The binder covers a largely nonpolar stretch of helices and loops on a YbaB/EbfC DNA-binding family protein from Tsukamurella, with aromatic side chains toward one side and charged ones around the rim. It is a 65-residue minibinder that lays two helices across this surface. All structures and binding changes here come from computational predictions, and none is measured.

Target: MDTTPQFWSDAAHAEKTSEQAHEVRERLARVSGTGTAARGDVRVTVGMGGRLTGVVIAGRAMEYSGEALSAEIMTAASLAEKAAAREVHSIATEFYPGLDFWDQYTGEAER

Starting binder: SESDRDVREFRRFAIKMMRKMIRAAEERAESASPEEAEELLEDFDDFLVAFSEFALRTIRIFLND

Substitutions are always in the binder, and each mutant builds on the best design so far.

## Mutant 1

F10V, F54M and I61V likely make a poorer binder than the starting design. Originally, F10 rests on target M48, F54 on target A92, Y96 and L99, and I61 on target A21 and R25. The mutant has no reliable placement, but trimming all these nonpolar side chains plausibly leaves gaps.

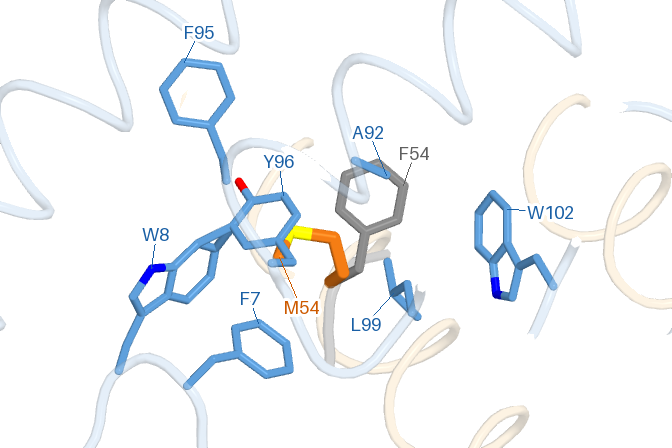
F54M overlaid on the earlier pose near target A92, Y96 and L99, with the old side chain gray, the new one orange and target residues blue. In every panel, a dashed line is a polar contact in that particular model; the description keeps to bonds found in a majority of the models.

## Mutant 2

E9W with R57F is a predicted regression. Binder E9 lies against target M48 and G49 and forms a salt bridge with R51, while binder R57 has no consistent partner. Tryptophan cannot supply that charge pairing, a possible cause, though the new complex is too uncertain to inspect.

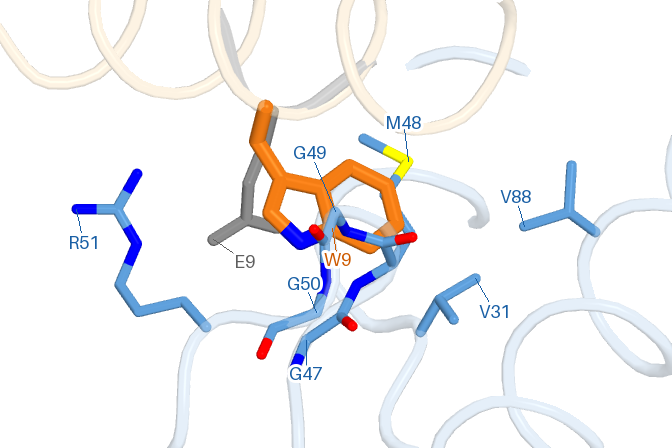
E9W overlaid on the earlier pose near target M48, G49 and R51.

## Mutant 3

M17Q, K20Q and F51E likely disfavor complex formation. Binder M17 only grazes target A85 and K20 has no regular contact, but F51 sits against target W102. No dependable pose emerges; my suspicion is the cost of burying a carboxylate where aromatic rings met.

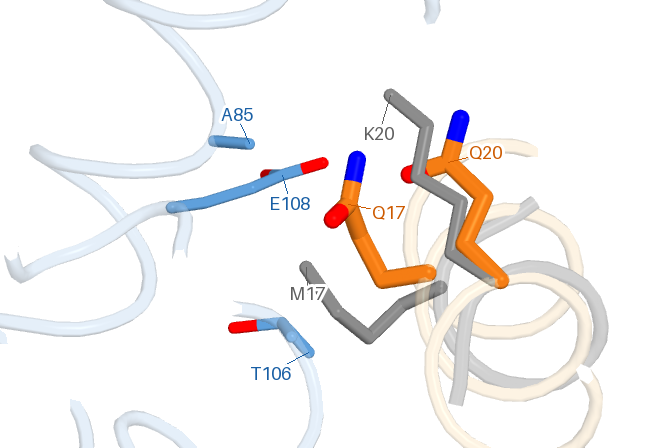
M17Q and K20Q overlaid on the earlier pose near target A85, T106 and E108.

## Mutant 4

The R12N, F62W variant is predicted to perform worse than the starting design. Binder R12 leans on target G49, and F62 on target R25 and L28. Asparagine may be too short or tryptophan too bulky, but the model cannot settle on an arrangement that would tell us.

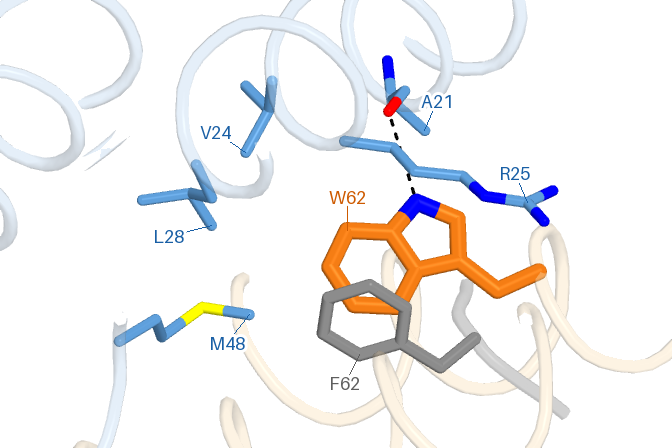
F62W near target R25, L28 and M48.

## Mutant 5

F13Y and K20H make the predicted interaction stronger, and both carry forward. Binder Y13 keeps the phenylalanine's contacts with target M48, A85 and V88, while H20 brushes target E110 where lysine had no steady partner. Such small contact changes do little to explain the gain.

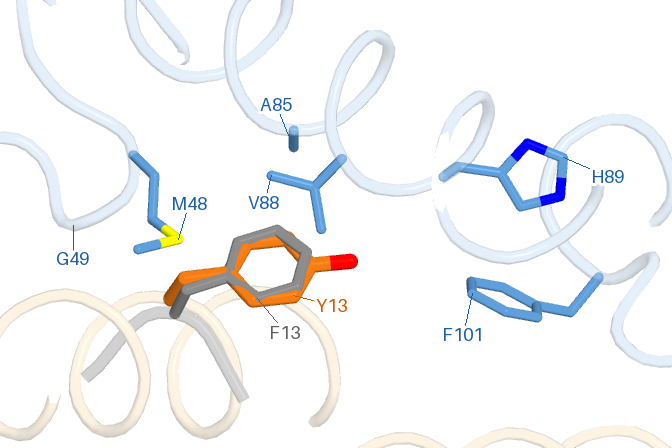
F13Y among target M48, A85, V88 and H89.

## Mutant 6

With M17Q, L40I, F47D and D65P, predicted affinity rises, making this the best design so far. Binder D47 stays against target F101 and Y105 and adds a hydrogen bond to Y105. Binder H20 now hydrogen-bonds to the backbone of target Y105 and T106.

These polar links may outweigh the losses: Q17 loosens methionine's contact with target W102, and P65 gives up a salt bridge to target R25. I40, like the leucine, stays off the interface. No single substitution can take the credit.

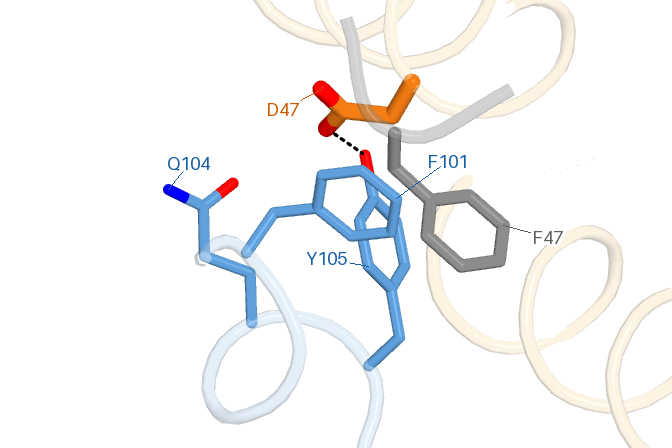
F47D beside target F101, Q104 and Y105.

## Mutant 7

E9L with A50T is likely a far poorer binder than the best design so far. Binder L9 still touches target M48 and R51, but loses the R51 salt bridge and a hydrogen bond to the G49 backbone. T50 presses closer to target L99 and F101 than alanine does, evidently without compensating.

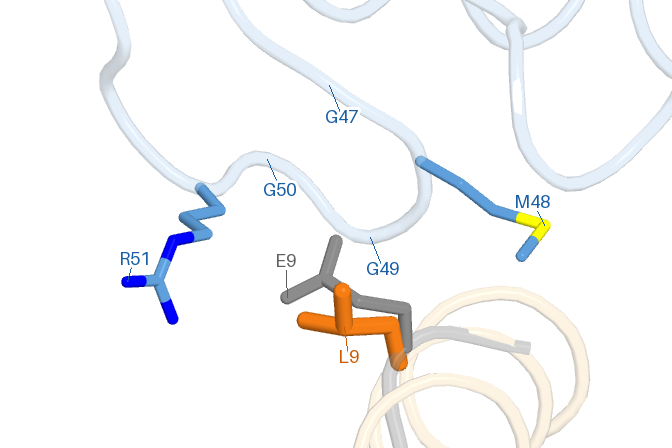
E9L beside target M48, G49 and R51.

## Mutant 8

Y13H, Q17E and M21L bring a large predicted regression, with no trustworthy pose. In the parent, binder Y13 contacts target A85 and V88 and hydrogen-bonds to H89, Q17 skims target H89 and W102, and M21 meets target F101 and Y105. A smaller, more polar ring with a new charge nearby may suit this nonpolar patch poorly.

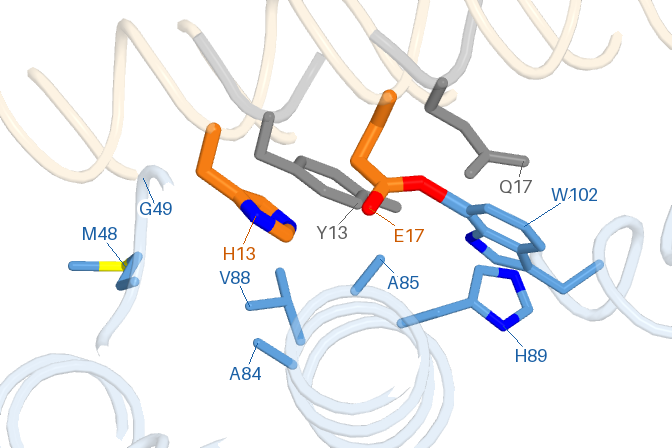
Y13H and Q17E near target A85, V88, H89 and W102.

## Mutant 9

K16G, H20L and R57I likely disfavor complex formation. Binder G16 loses lysine's salt bridge with target E81 and hydrogen bond to the G49 backbone, and glycine may also loosen the helix. L20 trades backbone hydrogen bonds with target Y105 to G107 for a glancing touch on T17. Position 57, previously unpartnered, meets target M48 and G49, as the binder now docks differently.

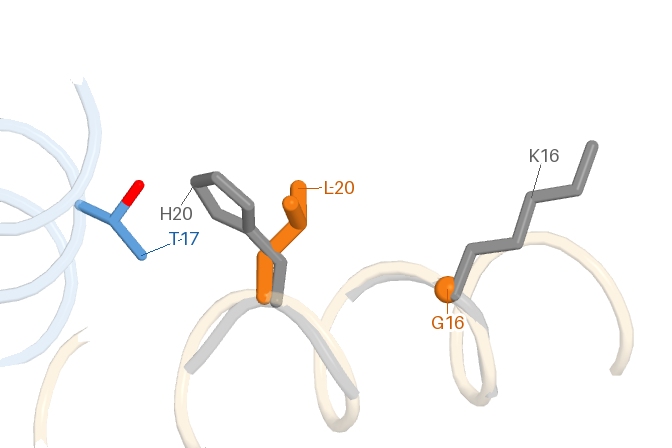
H20L and K16G near target T17, with the old binder overlaid on the new pose.

## Mutant 10

The F10D, A24L, T58V variant is predicted to perform far worse than the best design so far. Binder F10 normally covers target M48, A24 fits against target Y105, and T58 just reaches target L28. The mutant's placement is unclear, but a charge beside M48 and crowding at Y105 are both plausible costs.

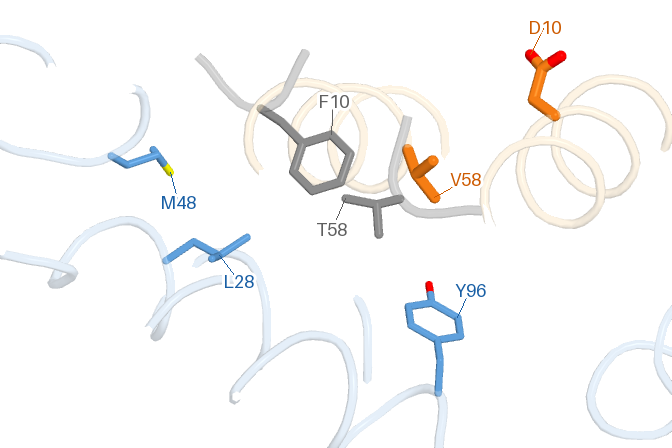
T58V and F10D near target L28, M48 and Y96.

## Mutant 11

D6L, H20E and D45E make the predicted interaction stronger, and all are kept. Binder L6 settles onto target A29, which aspartate only grazes, and Y13 regains contact with target M48. E45 stays away from the target, as aspartate does. E20 drops histidine's backbone hydrogen bonds, and E9 loosens from the target's M48 to R51 loop. Better nonpolar contact may outweigh these losses, which suggests H20's bonds are dispensable.

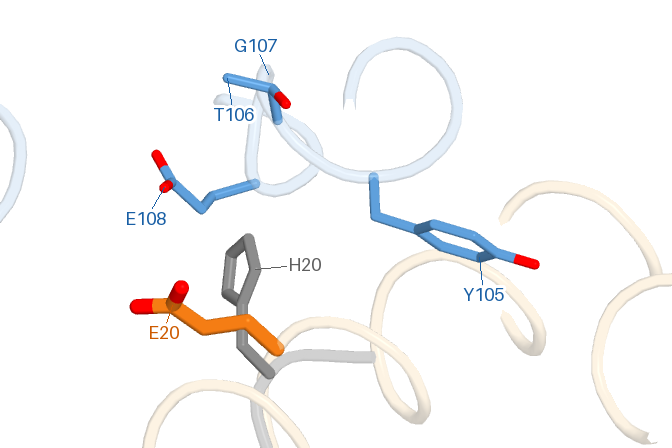
H20E near target Y105, T106, G107 and E108.

## Mutant 12

With Y13N and D47G, predicted affinity falls sharply and the binder has no convincing pose. The substitutions remove the binder ring that spans target M48, A85, V88 and H89, and the aspartate that hydrogen-bonds to target Y105. Either loss could matter.

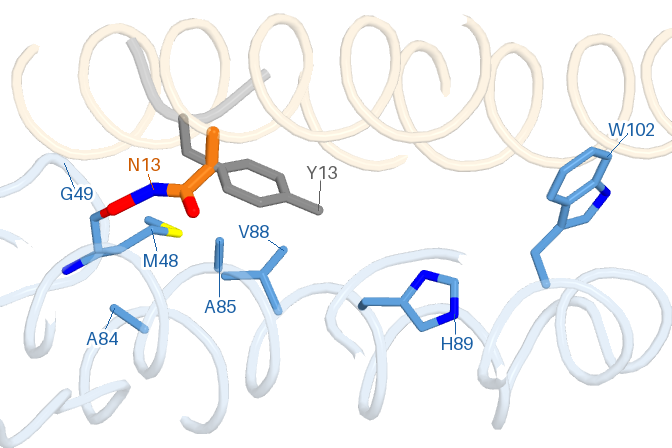
Y13N among target M48, A85, V88 and H89.

## Mutant 13

S3R, E9P, R12Q and E27F likely make a much poorer binder. Binder R3 loses serine's hydrogen bond to target R25 and brings like charges near each other. Q12 still touches target G49, while F27 loses a faint contact with target A109. P9 meets target M48, but proline probably distorts the first helix, and it cannot pair with target R51.

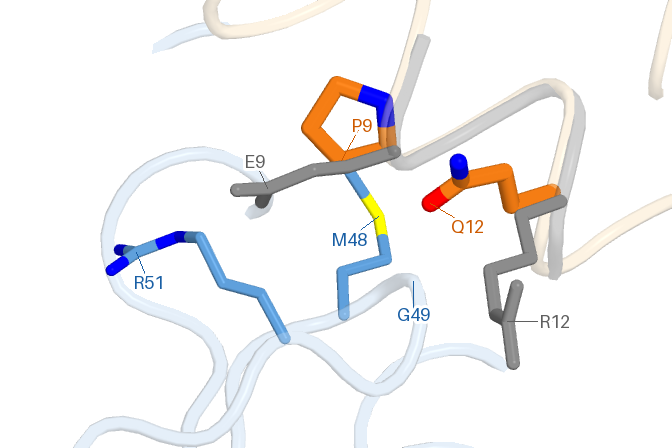
E9P and R12Q beside target M48, G49 and R51.

## Mutant 14

A24V, S33G and R57I are a large predicted regression. Beforehand, binder A24 touches target Y105, R57 lies along target Y96, and S33 sits in a loop off the interface. Without a credible pose, I can only infer that valine fits badly against Y105 or that the Y96 contact is missed.

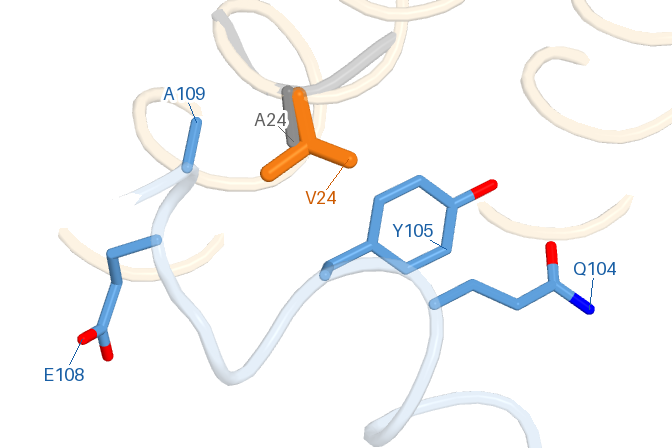
A24V overlaid on the earlier pose near target Q104, Y105 and A109.

## Mutant 15

A24E, F44L, I61L and P65A likely disfavor complex formation strongly. Binder E24 still meets target Y105, but L44 hardly reaches the ring that phenylalanine rests on. L61 keeps target A21 and V24 and loses R25, which A65 touches as proline does. Binder Y13 and Q17 also lose contacts with target H89, so disturbed packing at Y105 may spread across the interface.

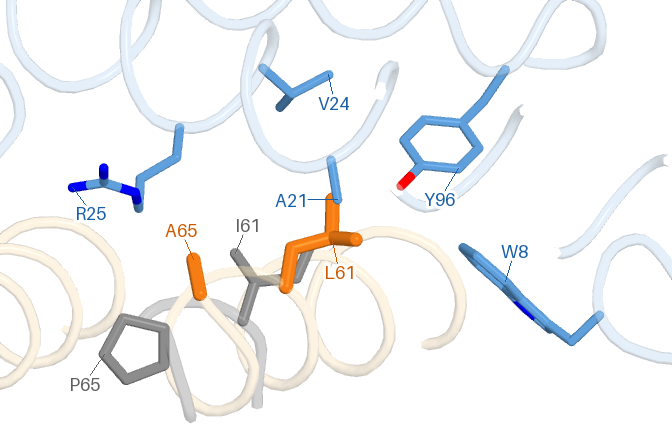
I61L and P65A near target A21, V24 and R25.

## Mutant 16

The S3F, F10W, R12Y, F54H variant is predicted to perform far worse, and its docking is unresolved. It removes binder S3's hydrogen bond to target R25 and puts bulky rings where F10 and R12 meet target M48 and G49. Histidine may also be too polar for F54's place among target A92, Y96 and L99.

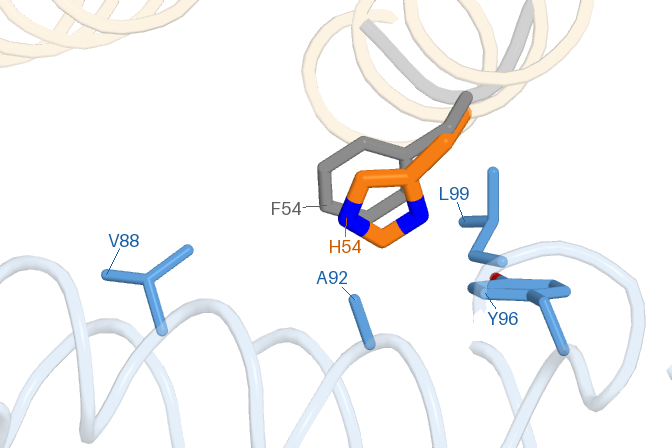
F54H overlaid on the earlier pose near target A92, Y96 and L99.

## Mutant 17

E2K and Y13F make the predicted interaction neither stronger nor weaker, and are not adopted. Binder K2 loses glutamate's faint contacts with target R25 and A29. F13 keeps target M48, A85 and V88 but gives up H89 and its hydrogen bond, suggesting that the ring matters more than the hydroxyl.

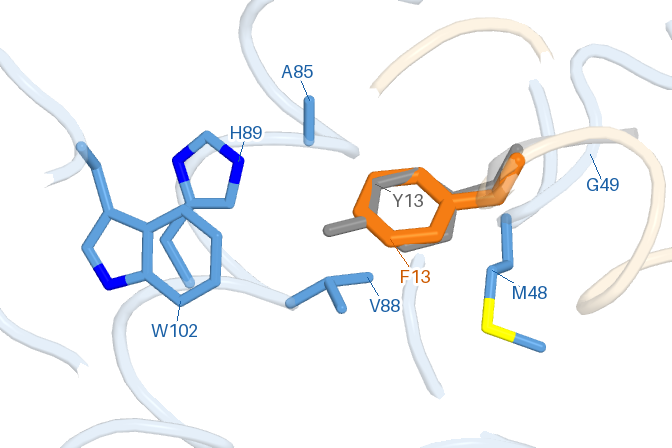
Y13F among target M48, A85, V88 and H89.

## Mutant 18

With Y13W, F44L and A50Q, predicted affinity falls steeply. Binder W13 keeps target A85 and V88 but loses M48 and H89, and Q17 loses its H89 hydrogen bond too. L44 still contacts target Y105, and Q50 meets target F101 more firmly than alanine while leaving L99. Tryptophan may be oversized, though F44L has now appeared in two large setbacks.

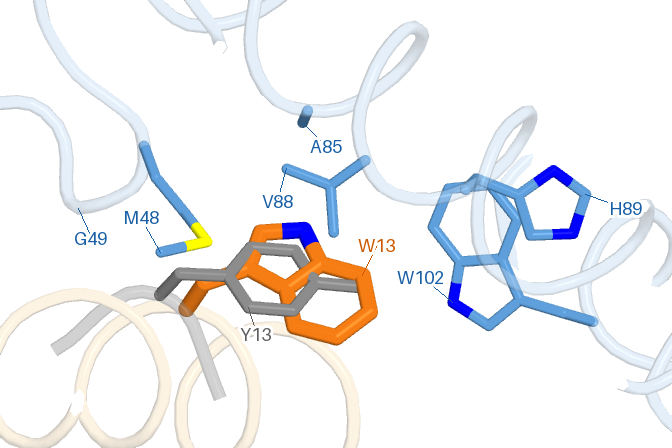
Y13W among target M48, A85, V88 and H89.

## Mutant 19

K16R with T58I likely makes a better binder than the best design so far, and both are kept. Binder R16 preserves the salt bridge to target E81, lies against that residue and adds a hydrogen bond to the M48 backbone. I58 fits onto target L28, which threonine scarcely reaches. Arginine's extra donors and isoleucine's larger nonpolar surface could both contribute.

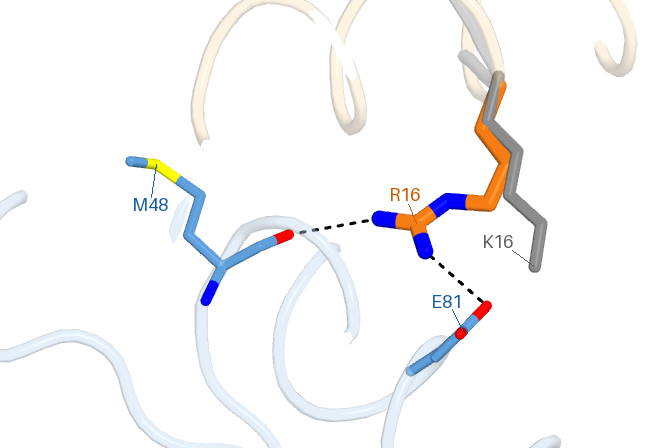
K16R beside target M48 and E81.

## The design and its target

Mutant 19 is the best overall, predicted to bind far better than the start and with a confidently modelled interface. It carries D6L, F13Y, K16R, M17Q, K20E, L40I, D45E, F47D, T58I and D65P.

Final binder: SESDRLVREFRRYAIRQMREMIRAAEERAESASPEEAEEILEDFEDDLVAFSEFALRIIRIFLNP

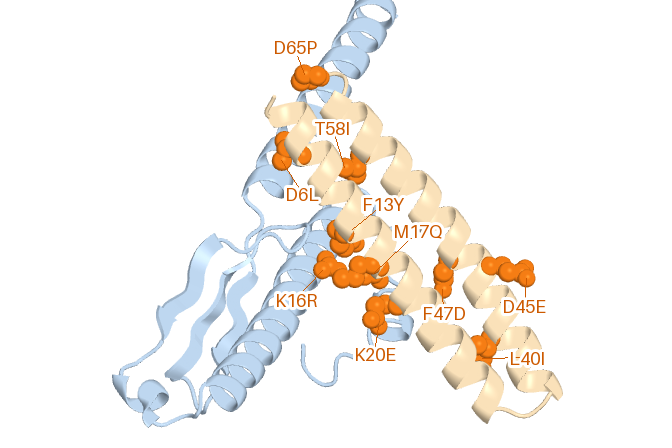
The whole final complex, with the target pale blue, the binder pale orange and side chains that differ from the start as orange spheres.

The predictions favor a nonpolar center, although grouped substitutions leave individual preferences tentative. Binder position 13 suits tyrosine or phenylalanine against target M48, A85 and V88. Phenylalanines at binder 10, 51, 54 and 62 cover target M48, W102, Y96 and L28 respectively, and aliphatic L6, I58 and I61 meet target A29, L28 and A21. Around target Y105, the favored binder residues are M21, a small A24, an aromatic F44 and a hydrogen-bonding D47.

At the rim, the predictions favor binder E9 opposite target R51 and R16 opposite target E81, with S3 and Q17 hydrogen-bonding to target R25 and H89. Things to avoid include removing those charges, enlarging A24, shrinking or charging the central phenylalanines, putting proline or glycine mid-helix, and assuming that a bigger ring fits better.